The target was a DUF4406 domain-containing protein: MKVYLAGPMTGYVGHNFPAFNYAAKVLRDRGFEVINPAELVEDPTKPWEYYMRRDIPLLCECEAIALLPGWTESRGADLEDSIANALGMPEIIVSDYVAPIDQHNIHGKKEPING

The starting antibody Fv, numbered sequentially along each chain, was: VH: EVQLVESGGGLVQPGGSLRLSCAASGFTISDYSIHWVRQAPGKGLEWVASIRLGWGSSYYADSVKGRFTISADTSKNTAYLQMNSLRAEDTAVYYCARIQVYNGIPYLGYWGQGTLVTVSS VL: DIQMTQSPSSLSASVGDRVTITCRASQSIYNSLAWYQQKPGKAPKLLIYSADTLQSGVPSRFSGSRSGTDFTLTISSLQPEDFATYYCQQSQKRIPTFGQGTKVEIK

Predicted complex (target, then binder):
Amino acid sequence: MKVYLAGPMTGYVGHNFPAFNYAAKVLRDRGFEVINPAELVEDPTKPWEYYMRRDIPLLCECEAIALLPGWTESRGADLEDSIANALGMPEIIVSDYVAPIDQHNIHGKKEPING
Amino acid sequence: EVQLVESGGGLVQPGGSLRLSCAASGFTISDYSIHWVRQAPGKGLEWVASIRLGWGSSYYADSVKGRFTISADTSKNTAYLQMNSLRAEDTAVYYCARIQVYNGIPYLGYWGQGTLVTVSS
Amino acid sequence: DIQMTQSPSSLSASVGDRVTITCRASQSIYNSLAWYQQKPGKAPKLLIYSADTLQSGVPSRFSGSRSGTDFTLTISSLQPEDFATYYCQQSQKRIPTFGQGTKVEIK
């Protein structure tokens, strides 16, 4: 099954790449073919529209969307999930594939807000 | 101080329409998701709809899809729930709530006091 | 959707009693769970978020815990103002879902 990995990046420590990359490994070890957007980021200073234009075609090639924790507060992940739902793509909850002791690996940390 | 004040509830006949308002103060309504949650008399809480105005996103419970429309007006800092084709099972206290985000996860941290909608012949 | 199964549906207790309410998620939500308190005629009030973290102004007699998909709200010594209905709610998916509620009544 080919899956697209969605979750929050903006405002997270390390752009949440560690959580994305960990989730991709876990899903690949289970036999999924994973499109991981974090592996494709060459310049994190590009605007949101740049990455959405790149990533929406990749999402459309997948059979399912795989959701990281915090996705509902990510503008990009929220839009990607809405597209997936409109296309009849099932949702995969990444936390279902992670052992309880390892769950912290997919829960990224937001950078501190001043004040 | 964050405050939410609902208004517009009342008695309406089946098939009728009603518009609820949620006036917000202490924050800018386009920066947060606003939710409507209802509670039928003697029953539990049921999520109805949400809007993230700054993203242009809105979502609905299946039970209200096609009949209810959530919207917001930044100039009045107010969210709305337009309820059409009302049914007896829509009878409830309607609360508006704003998210409080902790480590990327949203929780309903702020609630209004609710407005009663009664759908009865 | 993620179903939240809450138990018991009601309980009777006396002031000073230790009260335990449980909630089970139908799938993994890690710690993306809140507890709300609702008194008659009032809006729900957020008590606990992230399964175990007290909202500001909530007394320390309230506590939350997680074991897998099982979540517990504990009131260590019930006070008169704690007679209310309690709801759990998951925040893992876009559509939040609530448990059916637990009414804590005076014995």
């Amino acid at each position: 099954m080919k899956v697209y990995l969605a979750g929050p990046m903006t405002g997270y420590v390390g752009h949440n790449f560690p959580a994305f990359n960990y989730a991709a490994k876990v899903l690949r070890d289970r036999g999924f073919e994973v499109i991981n957007p974090a592996e494709l980021v060459e310049d994190p200073t590009k605007p949101w529209e740049y990455y959405m234009r790149r990533d929406i075609p990749l999402l459309c090639e997948c059979e399912a969307i795989a959701l990281l924790p915090g996705w509902t507060e990510s503008r990009g992940a929220d839009l990607e999930d809405s597209i997936a739902n409109a296309l009849g793509m099932p949702e995969i909850i990444v936390s279902d594939y992670v052992a309880p002791i390892d769950q912290h690996n997919i829960h990224g940390k937001k950078e501190p807000i001043n004040g | 101080e964050v405050q939410l004040v609902e208004s517009g509830g009342g008695l309406v006949q089946p098939g009728g329409s009603l518009r609820l308002s949620c006036a917000a103060s202490g924050f800018t309504i386009s920066d947060y998701s606003i939710h409507w949650v209802r509670q039928a008399p003697g029953k539990g809480l049921e999520w109805v709809a949400s809007i993230r105005l700054g993203w242009g996103s809105s979502y609905y419970a299946d039970s209200v899809k096609g009949r209810f429309t959530i919207s917001a007006d930044t100039s009045k800092n107010t969210a709305y729930l337009q309820m059409n084709s009302l049914r007896a099972e829509d009878t409830a206290v309607y609360y508006c709530a704003r998210i409080q985000v902790y480590n990327g996860i949203p929780y309903l941290g702020y609630w209004g006091q609710g407005t009663l909608v009664t759908v009865s012949s | 959707d993620i179903q939240m199964t809450q138990s018991p549906s009601s309980l009777s207790a006396s002031v000073g009693d230790r009260v335990t309410i449980t909630c089970r998620a139908s799938q993994s939500i890690y710690n993306s769970l809140a507890w709300y308190q609702q008194k008659p005629g009032k809006a729900p009030k957020l008590l606990i978020y992230s399964a175990d973290t007290l909202q500001s102004g909530v007394p320390s007699r309230f506590s939350g815990s997680r074991s897998g998909t099982d979540f517990t709200l504990t009131i260590s010594s019930l006070q008169p103002e704690d007679f209310a209905t309690y709801y759990c709610q998951q925040s893992q998916k876009r559509i939040p879902t609530f448990g059916q509620g637990t009414k804590v009544e005076i014995k």

All structures and binding effects here are computed predictions that experiments would have to confirm.

## Candidate 1: VH G104→S/I105→R

In CDR-H3, G104 grazed target Y12, G70 and E73, while I105 brushed target P69 and G70. VH G104→S/I105→R was predicted to weaken binding greatly relative to the starting baseline. The mutant could not be placed reliably on the target. The loop may have needed glycine's flexibility or lacked room for arginine, but the two effects could not be separated.

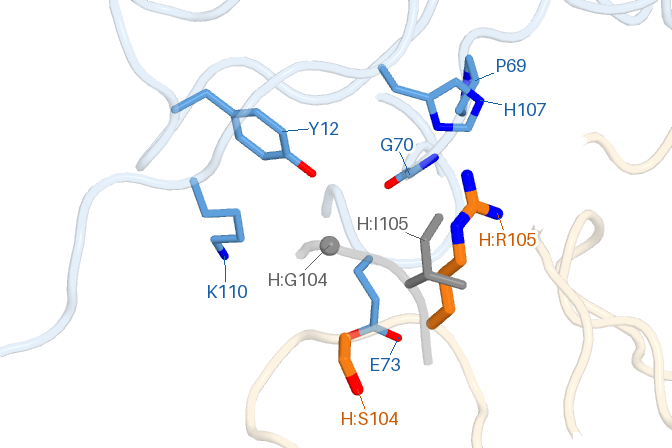
VH G104→S/I105→R overlaid on the baseline pose, with old side chains gray, new ones orange, and target residues including Y12, P69, G70 and E73 blue. The close-ups each come from a single predicted structure, whose polar contacts are dashed; the text goes by what most predictions agree on, which may be fewer bonds.

## Candidate 2: VL Y30→F/S32→G

In CDR-L1, Y30 rested against target Q103 and H107, whereas S32 had no steady partner. The VL Y30→F/S32→G mutant was expected to bind far less avidly than the baseline. No dependable binding arrangement emerged. Losing the tyrosine hydroxyl, loosening the loop with glycine, or both could have been responsible.

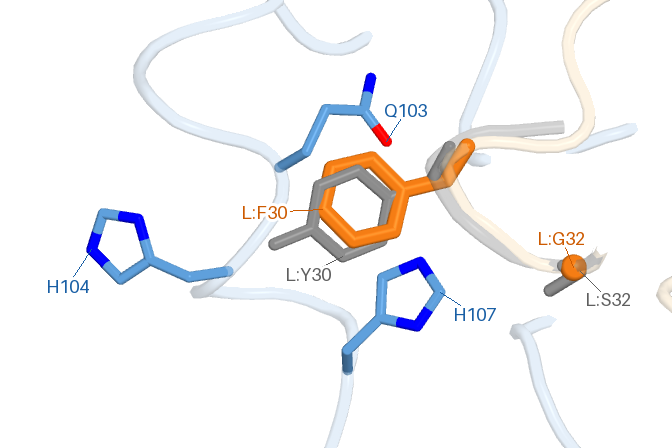
VL Y30→F/S32→G overlaid on the baseline pose near target Q103, H104 and H107.

## Candidate 3: VL Y30→E/Q92→M

VL Y30 lay against target Q103 and H107. Q92, in CDR-L3, touched target I93 and hydrogen-bonded to target S95 and, through the backbone, W71. On this prediction, VL Y30→E/Q92→M left binding about the same, and the baseline was kept.

E30 contacted target S95 and hydrogen-bonded to it and to H107. M92 retained the W71 and I93 interactions but lost the bond to S95. A gain at one position may have offset a loss at the other.

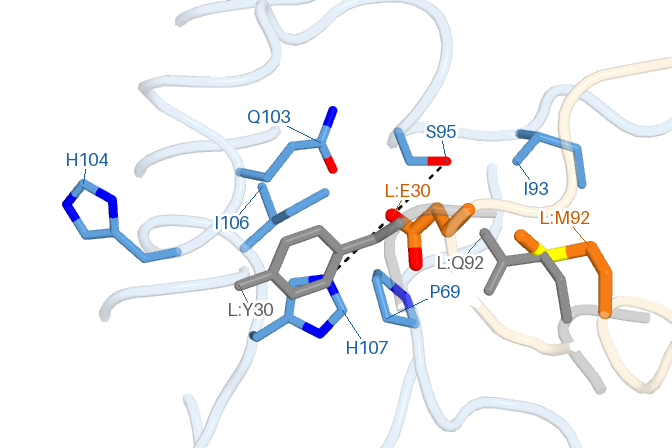
VL Y30→E/Q92→M beside target I93, S95, Q103 and H107.

## Candidate 4: VH V101→R/I105→N

In CDR-H3, V101 pressed against target E73, and I105 skimmed target P69 and G70. When it came to VH V101→R/I105→N, predicted binding got much worse than the baseline's. The complex was too uncertain to assign contacts. Exchanging hydrophobic side chains for a long charged one and a polar one may have disturbed the loop's fit.

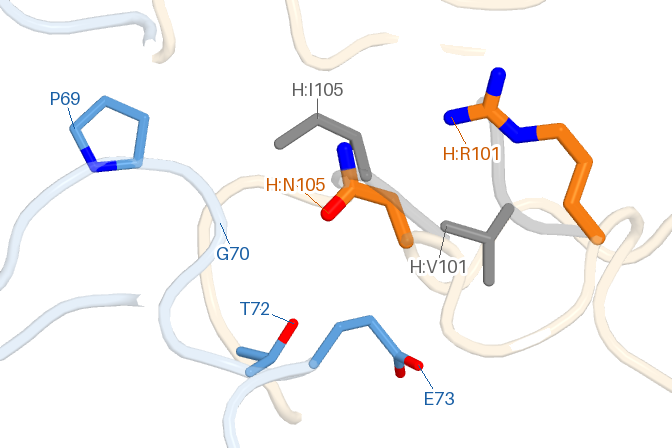
VH V101→R/I105→N superimposed on the baseline pose near target P69, G70, T72 and E73.

## Candidate 5: VH R52→W

R52, in CDR-H2, formed a salt bridge with target E73. VH R52→W sharply weakened computed binding compared with the baseline and left no trustworthy pose. Tryptophan could not supply the positive charge that complemented the glutamate, and its rigid ring may also have fitted poorly.

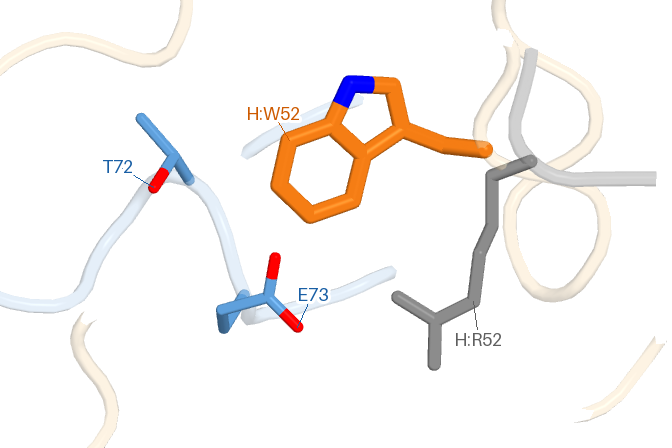
VH R52→W overlaid on the baseline pose beside target T72 and E73.

## Candidate 6: VL Y30→S

This mutation changed only the CDR-L1 tyrosine that leaned on target Q103 and H107. The VL Y30→S mutant was expected to bind more avidly than the baseline, and replaced it.

S30 gave up the ring's contacts and hydrogen-bonded to target S95. This suggested that the site suited a short polar side chain better than a bulky aromatic one.

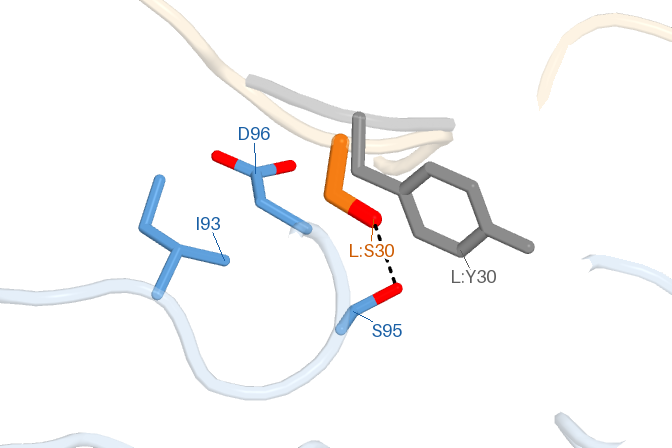
VL Y30→S near target I93, S95 and D96, with the previous binder overlaid on the new pose.

## Candidate 7: VH S57→R/VL Q92→W

In the current baseline, S57 of CDR-H2 only brushed target D78. Q92 of CDR-L3 contacted target I93 and made a backbone hydrogen bond to target W71. On this prediction, VH S57→R/VL Q92→W made binding stronger, and both mutations joined VL S30 in the baseline.

R57 formed a salt bridge with target D78 and a hydrogen bond to target S82. W92 kept the backbone bond and nestled against target L67, L68, W71 and I93. Arginine's reach toward an acid and tryptophan's coverage of a hydrophobic patch were both plausible benefits, though neither was tested alone.

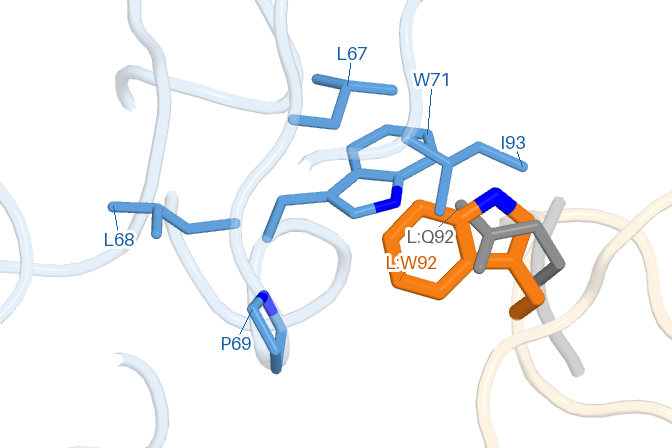
VL Q92→W among target L67, L68, P69, W71 and I93.

## Candidate 8: VH R52→L/VL S30→N

VH R52 held the salt bridge to target E73, and VL S30 the hydrogen bond to target S95. With VH R52→L/VL S30→N, modelled binding fell far below the baseline. The binder had no well-defined position on the target. Loss of the arginine's charge was the likelier cause, given candidate 5, although asparagine could have contributed.

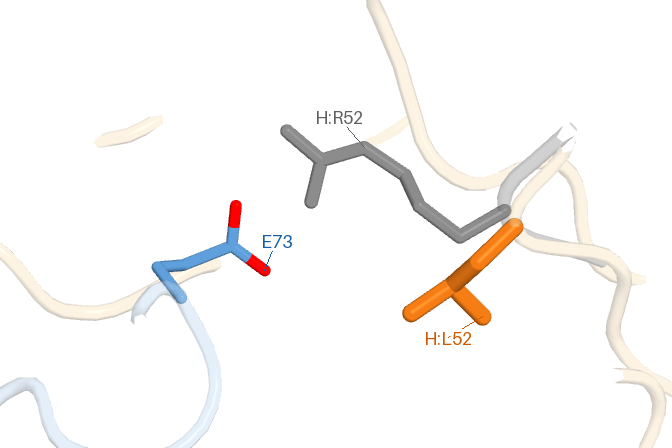
VH R52→L superimposed on the baseline pose next to target E73.

## Candidate 9: VL S30→D

S30, in CDR-L1, hydrogen-bonded to target S95. VL S30→D strengthened predicted binding over the baseline and was carried forward.

D30 sat against target S95 and hydrogen-bonded to target H107, while VH I105 lost its contact with target P69. A short carboxylate probably made a good acceptor for the histidine. Glutamate had also reached H107 in candidate 3 without a net gain, perhaps because of its greater flexibility or the accompanying mutation.

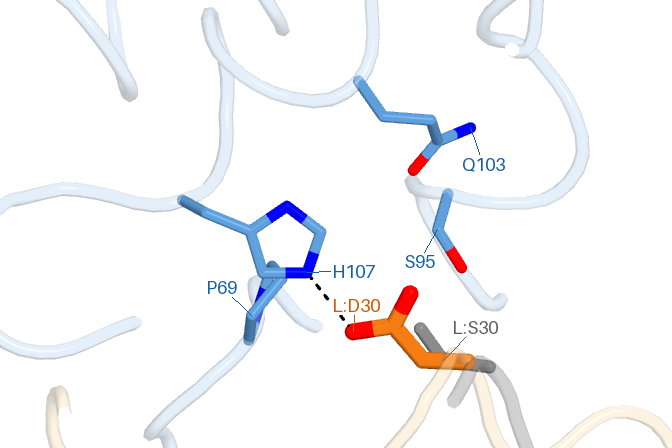
VL S30→D beside target P69, S95, Q103 and H107.

## Candidate 10: VH I99→E/P106→V

Both CDR-H3 residues met target E73, I99 glancingly and P106 more closely. The VH I99→E/P106→V mutant was expected to bind much less avidly than the baseline. Its contacts could not be established. A new negative charge may have repelled E73, and removing proline may have relaxed a useful loop shape.

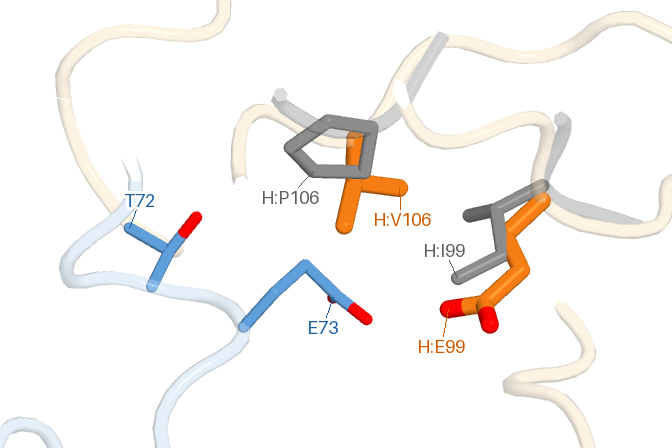
VH I99→E/P106→V overlaid on the baseline pose near target T72 and E73.

## Candidate 11: VH R52→F/Y59→S

In CDR-H2, R52 paired with target E73, and Y59 hydrogen-bonded to target D78. On this prediction, VH R52→F/Y59→S made binding far weaker than the baseline's. No convincing complex emerged. Like tryptophan and leucine, phenylalanine removed the charge facing E73, which may have been enough. Serine was probably also too short to reach D78.

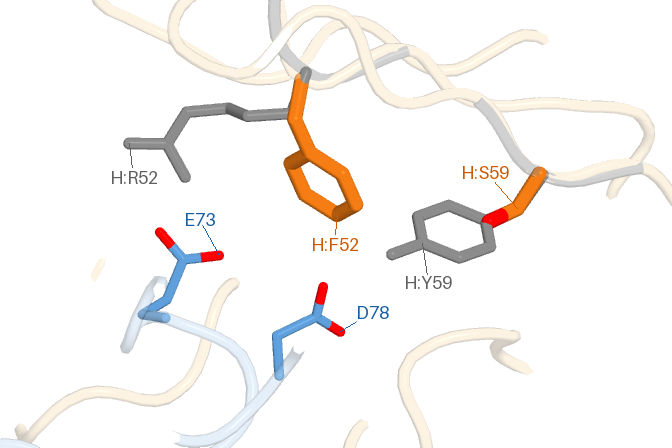
VH R52→F/Y59→S superimposed on the baseline pose beside target E73 and D78.

## Candidate 12: VH W55→Y

W55, in CDR-H2, lay across target E73, S74, R75 and D78. When it came to VH W55→Y, predicted binding got worse, so the baseline stood.

Y55 contacted target R75 and hydrogen-bonded to its backbone, but lost the rest of tryptophan's footprint. VH V101 also lost its contact with target E73. The new bond apparently did not compensate for the smaller ring's reduced coverage.

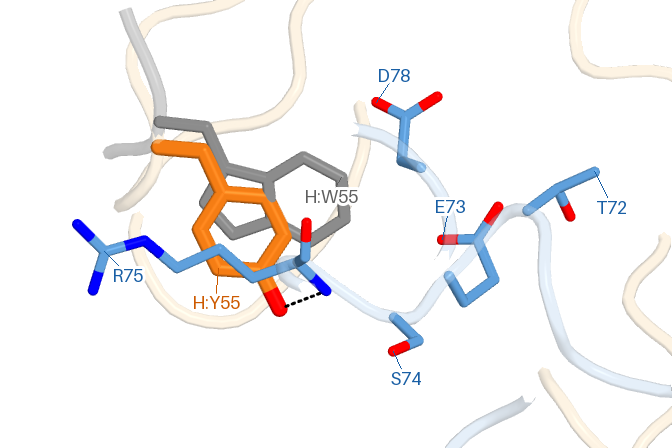
VH W55→Y beside target E73, S74, R75 and D78.

## Candidate 13: VH N103→Y

N103, in CDR-H3, made only marginal contact with target Y12. VH N103→Y left computed binding near the baseline's and was not retained.

Y103 skimmed target Y12, G70, H107, G108 and K109, and VH I105 regained its contact with target P69. The larger side chain reached more residues, but probably engaged them too loosely to matter.

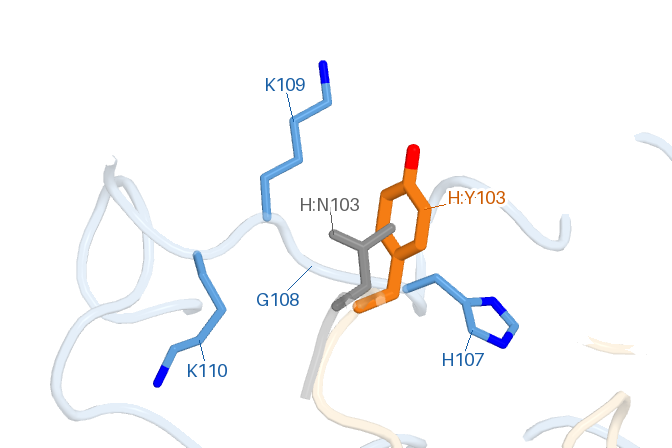
VH N103→Y near target H107, G108, K109 and K110.

## Candidate 14: VH W55→R

The baseline's CDR-H2 tryptophan covered target E73, S74, R75 and D78. The VH W55→R mutant was expected to bind far less avidly, and could not be positioned with any certainty. Despite the nearby acids, arginine probably could not replace the broad ring surface that tyrosine had partly preserved, and target R75 may have repelled it.

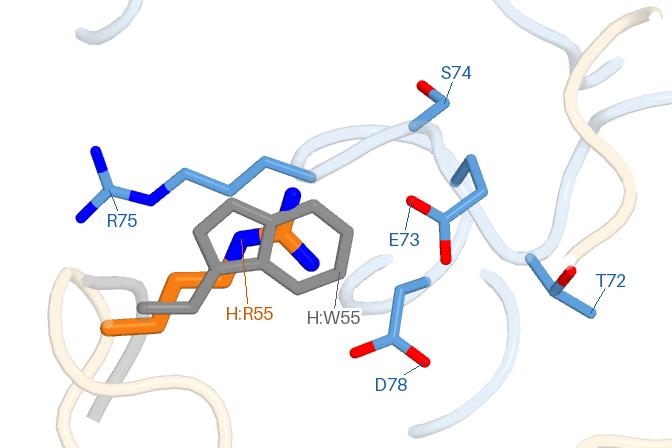
VH W55→R overlaid on the baseline pose near target E73, S74, R75 and D78.

## What the predictions favored

Candidate 9 was the best design, with predicted binding far better than at the start. It carried VH S57→R and VL Y30→D/Q92→W: VH: EVQLVESGGGLVQPGGSLRLSCAASGFTISDYSIHWVRQAPGKGLEWVASIRLGWGRSYYADSVKGRFTISADTSKNTAYLQMNSLRAEDTAVYYCARIQVYNGIPYLGYWGQGTLVTVSS VL: DIQMTQSPSSLSASVGDRVTITCRASQSIDNSLAWYQQKPGKAPKLLIYSADTLQSGVPSRFSGSRSGTDFTLTISSLQPEDFATYYCQQSWKRIPTFGQGTKVEIK

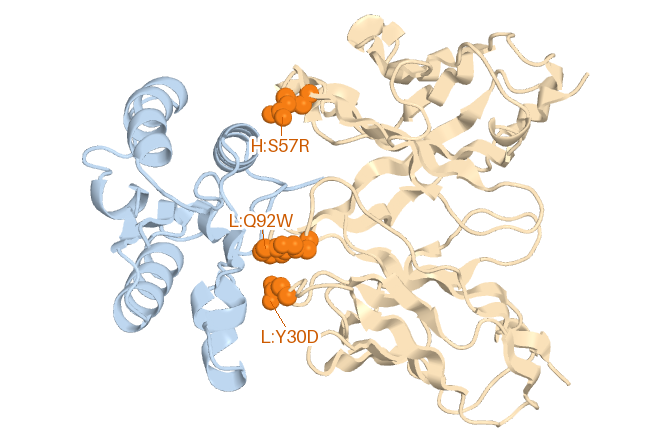
The final complex, with the target pale blue, the binder pale orange, and side chains differing from the start as orange spheres.

The predictions favored arginines facing the target's acids: VH R52 at E73, VH R57 at D78, and VL R94 at D78 and D81. They also favored broad aromatic surfaces, with VH W55 across target E73 to R75 and D78, and VL W92 on target L67, L68, P69, W71 and I93. The benefit of VH R57 and VL W92 was seen only as a pair. At VL 30, a short polar residue was preferred, especially aspartate beside target S95 and H107.

In the modelled complex, VH V101 and P106 also rested against target E73, VH Y59 hydrogen-bonded to target D78, VL S28 hydrogen-bonded to target D96, and VL K93 formed a salt bridge with target E91. None of these binder positions, nor VL R94, was tested individually.

The predictions argued most directly against removing the charge at VH 52 or replacing the tryptophan at VH 55. They also disfavored VL Y30→F/S32→G and every paired CDR-H3 mutation tried, each of which introduced a charge near target G70 or E73.